A binder for this site has to cover a patch of hydrophobic side chains while accommodating the lysines and polar groups around it. The patch runs across helices and a loop of a DUF86 domain-containing protein from Oceanospirillales.

Target sequence: MRDEAYEQQIETIQQEMLAVLDELRQDLGQWKYRDLLAAQRALQVVIESLVRFSRYTYQQKYNVTASKSRQGLDGLLNHGDLSEAQHTLASKMIGFRNVLVHDYLDVNRKIVESIISSNMYSEIKSITDHLKRLL

Starting binder, a 70-residue minibinder: SEREVEQAVDDSRALVSLRLEIKGGMSPRERAELAEAIRQYIDQAIRFVRRIAGDEEAIERMRRLKRQLN

Predicted starting complex, target first:
Amino acid sequence: MRDEAYEQQIETIQQEMLAVLDELRQDLGQWKYRDLLAAQRALQVVIESLVRFSRYTYQQKYNVTASKSRQGLDGLLNHGDLSEAQHTLASKMIGFRNVLVHDYLDVNRKIVESIISSNMYSEIKSITDHLKRLL
Amino acid sequence: SEREVEQAVDDSRALVSLRLEIKGGMSPRERAELAEAIRQYIDQAIRFVRRIAGDEEAIERMRRLKRQLN
Repeated sequence: MRDEAYEQQIETIQQEMLAVLDELRQDLGQWKYRDLLAAQRALQVVIESLVRFSRYTYQQKYNVTASKSRQGLDGLLNHGDLSEAQHTLASKMIGFRNVLVHDYLDVNRKIVESIISSNMYSEIKSITDHLKRLL
Repeated sequence: SEREVEQAVDDSRALVSLRLEIKGGMSPRERAELAEAIRQYIDQAIRFVRRIAGDEEAIERMRRLKRQLN
């Protein structure tokens, strides 16, 4: 059974974090340390929102519980619900999140700035909207 | 663990792909700075993989990824 409140919760935080990232992208080169922290956190939250929505969609469509970050994405790809391009983009975003949270090195500011500058995160909404239409 | 090693390799691949796919809006100096930052990250990831597993095959894969930045 669909949980529309959960779907809306994910979509709301995703939209809020995407707006934060867009503001930070406009201010690239002018960041204070707190802007760098906000960028890292907003990226983590928005990427996790896609992972959570993909797991949820996979579970709703196929009644399969995904325990790993990529299980929902891989399952949706294999069923033809995601294109290869969508799956590739999501996989890169997961990689960026892992870089941001890894505990053996502080993430270099240039890497965070470049992820934001790339604007690849903006595709997360289109993928989420696509998955929503499959529900 | 094997999971942590494969994650380090995958994360390194994502960063190299970022550097290679950025097409415009970045000066040659900025591109060089990003490449150096990514090399430094991969070097630290290699030290991590060597410390936890000594997986020389994974280390060589990460070195090949790093060479793509040249």

The binder's first helix lay against target residues F96, V99 and I111, and its second ran from the target's K110 to the loop around Y104. Each candidate was built from the best design so far, the reference, and compared with it. All structures and binding outcomes here were computed, and none was measured.

## Candidate 1: position 6

Mutating E to R at position 6 left predicted binding unchanged. Neither side chain made steady contact with the target, which probably explains why a charge reversal mattered so little. The starting design remained the reference.

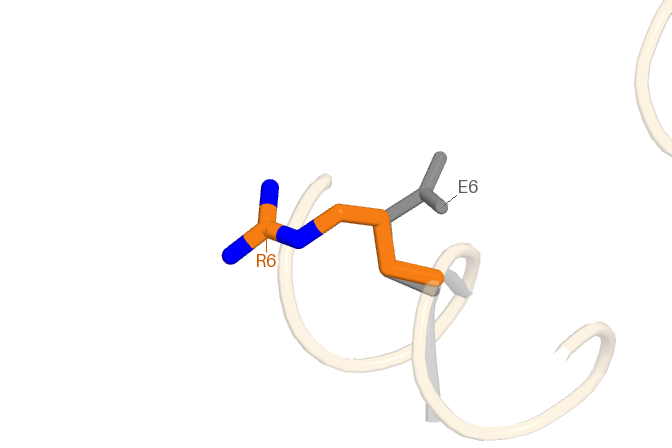
E to R at binder position 6, with no target residue near enough to draw; close-ups show the old side chain in gray, the new in orange and target residues in blue. Throughout, dashed lines are the polar contacts of just the one model drawn; a bond that most other predictions lack is treated as absent in the text.

## Candidate 2: position 3

Mutating R to Y at position 3 lowered predicted affinity sharply. The arginine had been close to the target's K68, a like charge, so removing it might have seemed helpful. Yet the variant could not be placed on the target with confidence, leaving no contacts to explain the loss.

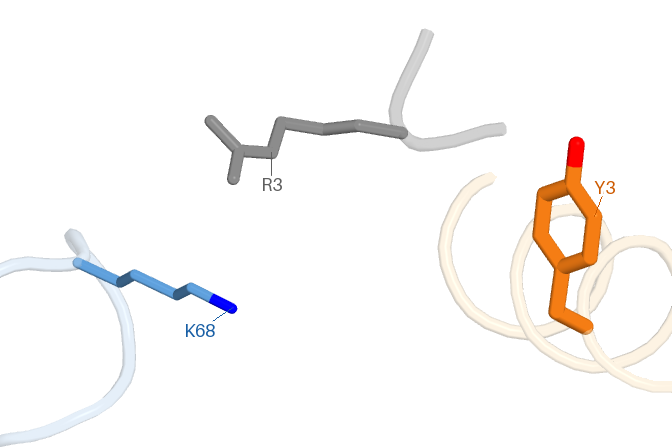
R to Y at binder position 3, overlaid on the earlier design's pose, near target K68.

## Candidate 3: position 18

With L to W at position 18, predicted binding was improved. Tryptophan touched the same target residues as leucine had, F96, S114 and I115, and its broad ring plausibly buried more of that surface. Elsewhere on the first helix, D11 lost its hydrogen bond to the target's N98, and A14 eased away from G95 and F96. This candidate became the reference.

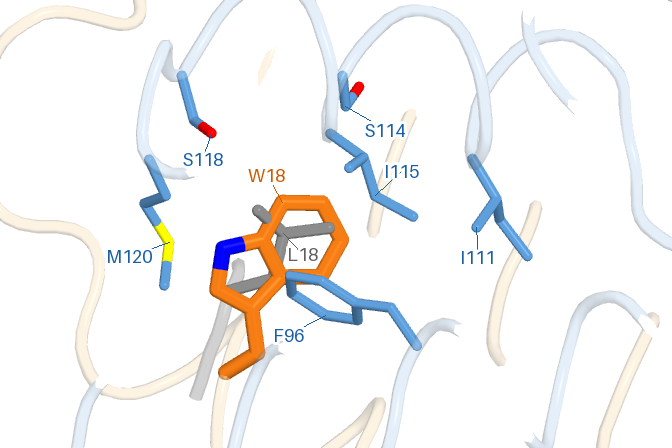
L to W at binder position 18, with target F96, I111, S114, I115, S118 and M120.

## Candidate 4: positions 37 and 45

Together, A to N at position 37 and A to V at position 45 were predicted to be strongly deleterious. N37 kept alanine's contacts with the target's N108, K110 and I111 and added a hydrogen bond to N108, while V45 pressed more firmly on L105. The binder's L15 exchanged the target's I111 for F96. Larger side chains may have crowded the interface, but neither mutation could be blamed individually.

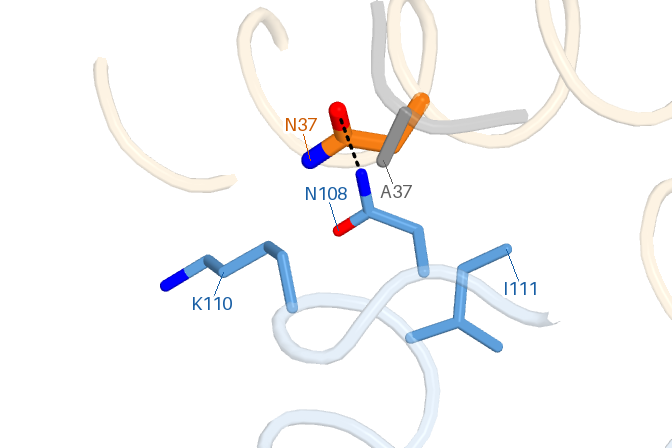
A to N at binder position 37, with target N108, K110 and I111.

## Candidate 5: position 26

Predicted affinity decreased with M to Q at position 26, in the loop between the binder's helices. Both residues only grazed the target's S114. The binder's A37 lost touch with the target's K110, but the contacts offered no clear explanation.

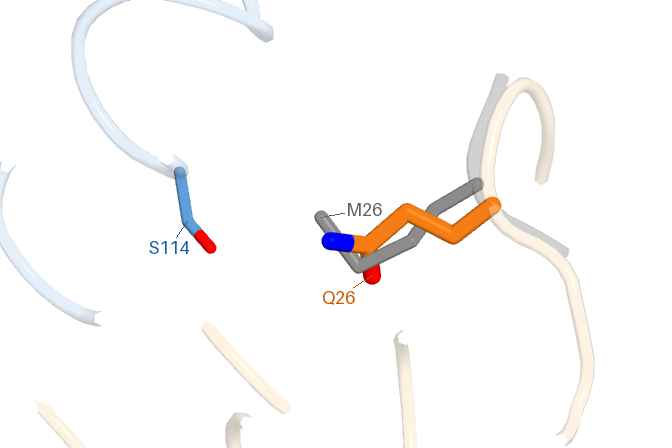
M to Q at binder position 26, near target S114.

## Candidate 6: position 34

Changing L to I at position 34 greatly reduced predicted binding. Leucine had rested on the target's I111 and S114, whereas isoleucine kept only S114. Isoleucine branches closer to the backbone, which probably made it a poorer fit against I111 despite its equal size.

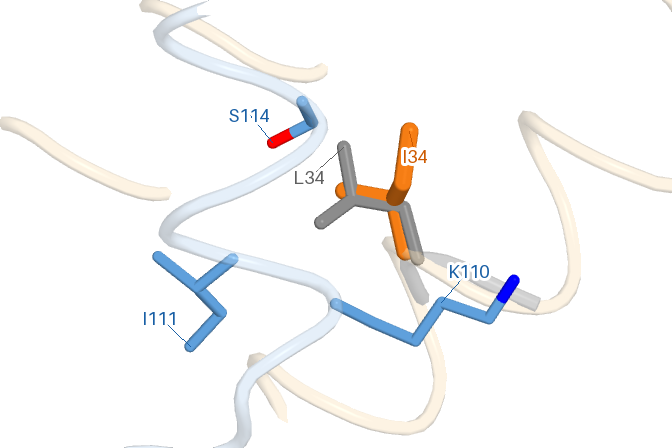
L to I at binder position 34, with target K110, I111 and S114.

## Candidate 7: positions 4 and 48

Predicted affinity was lower with E to V at position 4 and F to W at position 48. Valine gave up glutamate's faint contact with the target's Y104, and tryptophan lay against H102 and Y104, as phenylalanine had. The bigger ring found no new partner, though the cause of the decline was unclear.

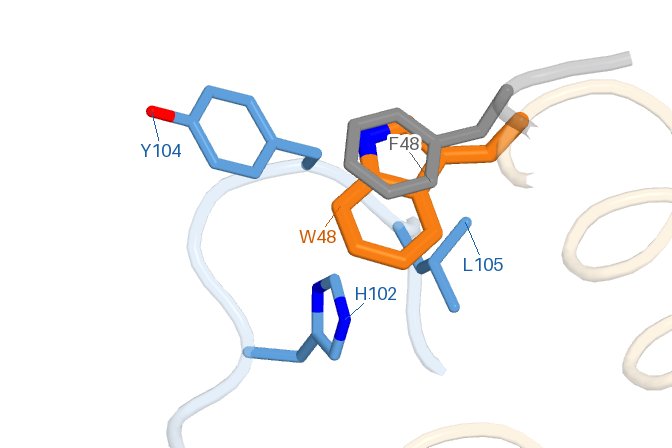
F to W at binder position 48, with target H102, Y104 and L105.

## Candidate 8: position 21

Mutating E to V at position 21 was expected to reduce affinity. Valine touched the target's K92 and M120 but could not replace glutamate's salt bridge to K92. The first helix also gained contacts with the target's loop, while its W18 lost F96 and S114. The salt bridge may have helped hold this end of the helix in place.

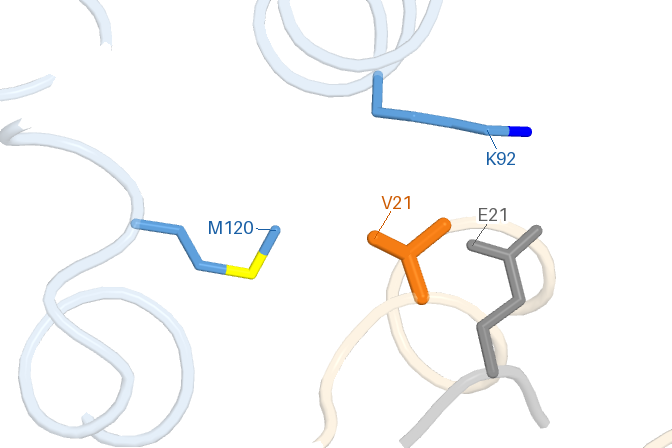
E to V at binder position 21, with target K92 and M120.

## Candidate 9: position 34

With L to V at position 34, predicted affinity fell steeply. Like isoleucine, valine kept the target's S114 and lost I111. Both residues branch at the beta carbon and favor helices less than leucine does, suggesting that this position needed leucine's shape as well as its hydrophobicity.

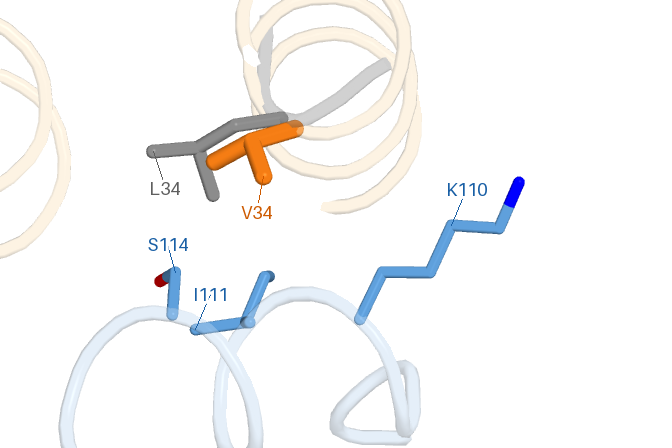
L to V at binder position 34, with target K110, I111 and S114.

## Candidate 10: positions 30 and 44

Combining E to Y at position 30 with Q to K at position 44 greatly reduced predicted binding. Y30 hydrogen-bonded to the backbone of the target's K110, which glutamate had hardly reached. K44 leaned on the target's L105 but lost glutamine's hydrogen bond to the D106 backbone. That loss, or removing an acid near K110, may have outweighed the gains, which included additional contacts for the binder's W18.

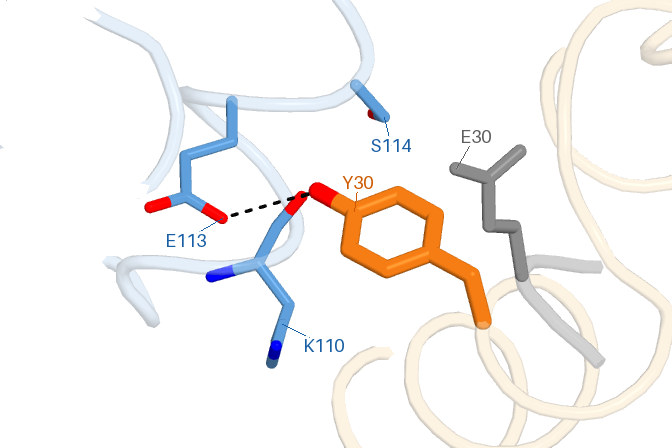
E to Y at binder position 30, with target K110, E113 and S114.

## Candidate 11: position 33

Mutating E to R at position 33 was predicted to be highly deleterious. Glutamate had lain against the target's K110 and formed a salt bridge with it. Arginine put a positive charge beside that lysine, probably turning attraction into repulsion.

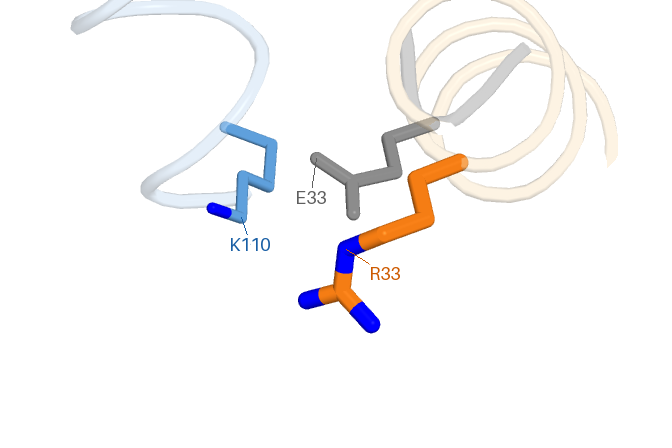
E to R at binder position 33, with target K110.

## Candidate 12: positions 11 and 41

Predicted affinity was far lower with D to E at position 11 and Y to K at position 41. In the reference, D11 had touched the target's N98 and V99, and Y41 had covered V99 and L105. The variant had no reliable modelled placement. Lysine would be a poor substitute for a ring on that hydrophobic surface, although the longer acid could also have contributed.

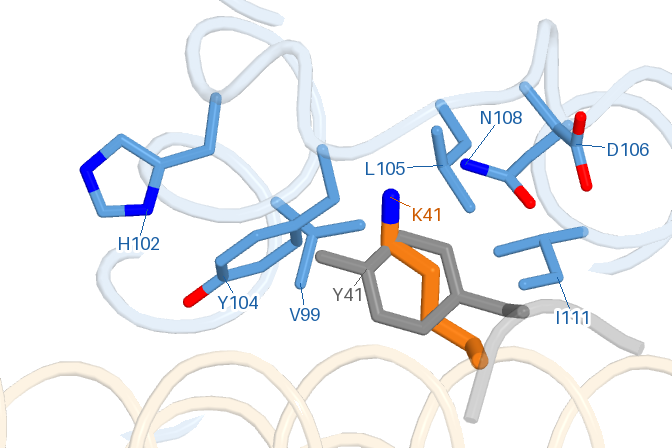
Y to K at binder position 41, with target V99, H102, Y104, L105, D106, N108 and I111.

## Candidate 13: positions 4 and 14

Predicted affinity increased with E to L at position 4 and A to V at position 14. Leucine made no steady target contact, where glutamate had brushed the target's Y104. Alanine had only skimmed the target's G95, but valine settled against G95, F96 and V99, plausibly filling the space over the glycine. The binder's D11 also left N98 and hydrogen-bonded to H102 and Y104. Neither mutation was tested alone, and both entered the new reference.

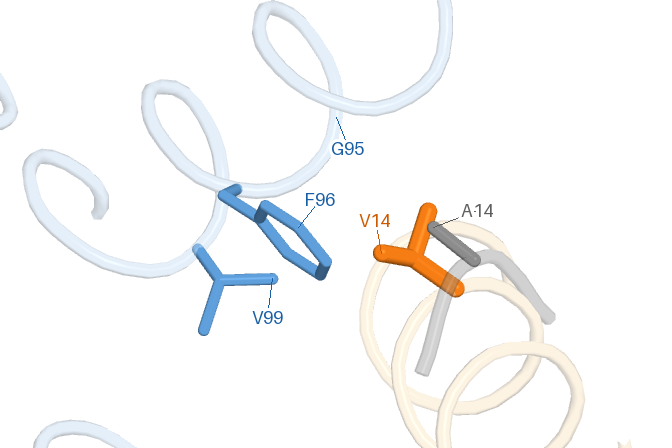
A to V at binder position 14, with target G95, F96 and V99.

## Candidate 14: position 11

Mutating D to N at position 11 was expected to enhance affinity. Asparagine stayed on the target's V99 but traded aspartate's hydrogen bonds with H102 and Y104 for one to the N98 backbone. A neutral amide can donate to a backbone carbonyl and probably cost less to bury beside V99 than a charge did. The binder's L4 also reached the target's Y104, and this candidate took over as the reference.

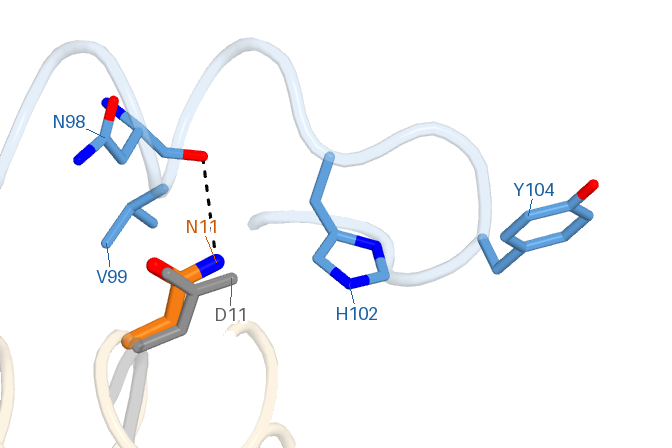
D to N at binder position 11, with target N98, V99, H102 and Y104.

## Candidate 15: position 45

With A to L at position 45, predicted binding was reduced. Leucine kept alanine's contact with the target's L105 and added H102. However, the binder's N11 lost its backbone hydrogen bond to N98, and A37 left I111, suggesting that the added bulk had nudged the binder out of position.

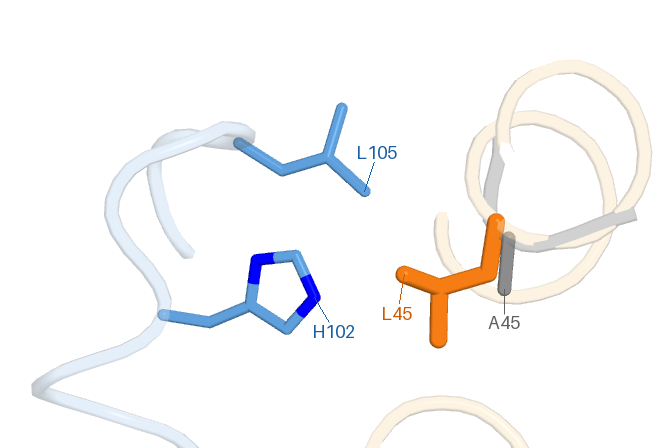
A to L at binder position 45, with target H102 and L105.

## Candidate 16: position 45

Predicted affinity was lower with A to I at position 45. Isoleucine lost the target's L105 and only brushed Y104. The hydrogen bond from the binder's N11 disappeared again, as did the contacts of L4 with Y104 and Y41 with D106. Position 45 seemed to have little room to spare.

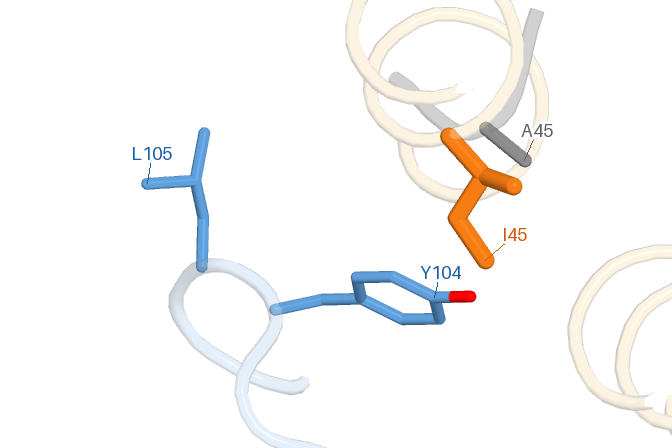
A to I at binder position 45, with target Y104 and L105.

## Candidate 17: position 48

Mutating F to Y at position 48 was predicted to be neutral. Both rings lay against the target's H102, Y104 and L105, and the hydroxyl added no hydrogen bond. The binder's L4 lost Y104 without evident cost, and the reference was retained.

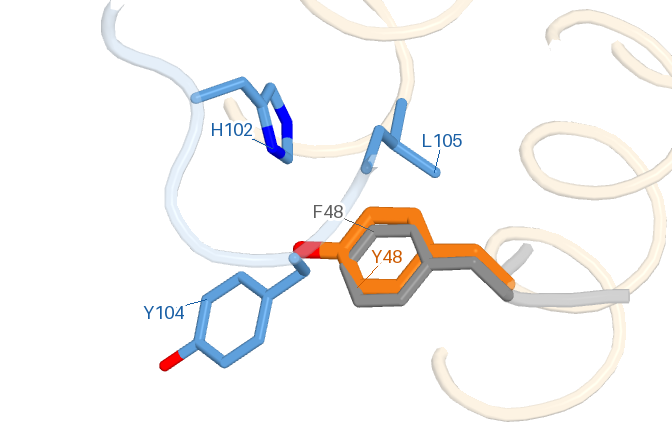
F to Y at binder position 48, with target H102, Y104 and L105.

## What the target wants

The best design was candidate 14, carrying L4, N11, V14 and W18. Its modelled interface was confident, and its predicted affinity was far higher than that of the start.

Final sequence: SERLVEQAVDNSRVLVSWRLEIKGGMSPRERAELAEAIRQYIDQAIRFVRRIAGDEEAIERMRRLKRQLN

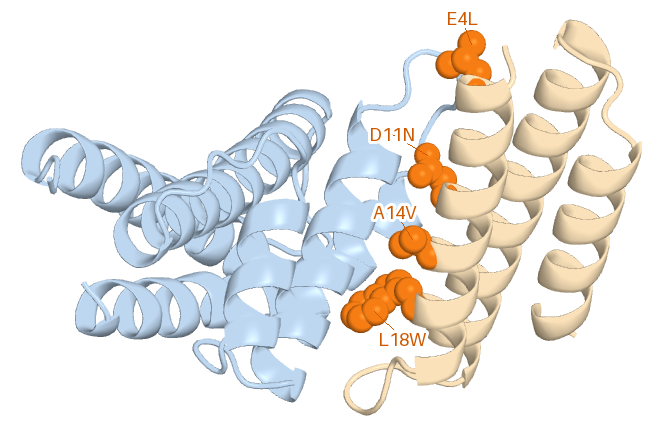
The final complex, with the target in pale blue, the binder in pale orange and side chains that differ from the start as orange spheres.

On the binder's first helix, the predictions favored a large aromatic at 18, which ended up spanning the target's F96, S114, I115, S118 and M120, and a neutral amide at 11 for the N98 backbone. Valine at 14, over the target's G95, was favored jointly with leucine at 4. On the second helix, they favored leucine at 34 against the target's I111, alanine at 45, and phenylalanine or tyrosine at 48 against the loop. The binder's A37, Y41 and Q44 also carried the interface, though they were only changed in pairs with other positions, and L15 and I38 covered the target's I111 but went untested.

Around this core, the predictions favored glutamates at binder positions 21 and 33, paired with the target's K92 and K110, and keeping R3 and M26, for reasons the contacts left open. They disfavored beta-branching at 34, bulk at 45 and a positive charge facing the target's K110.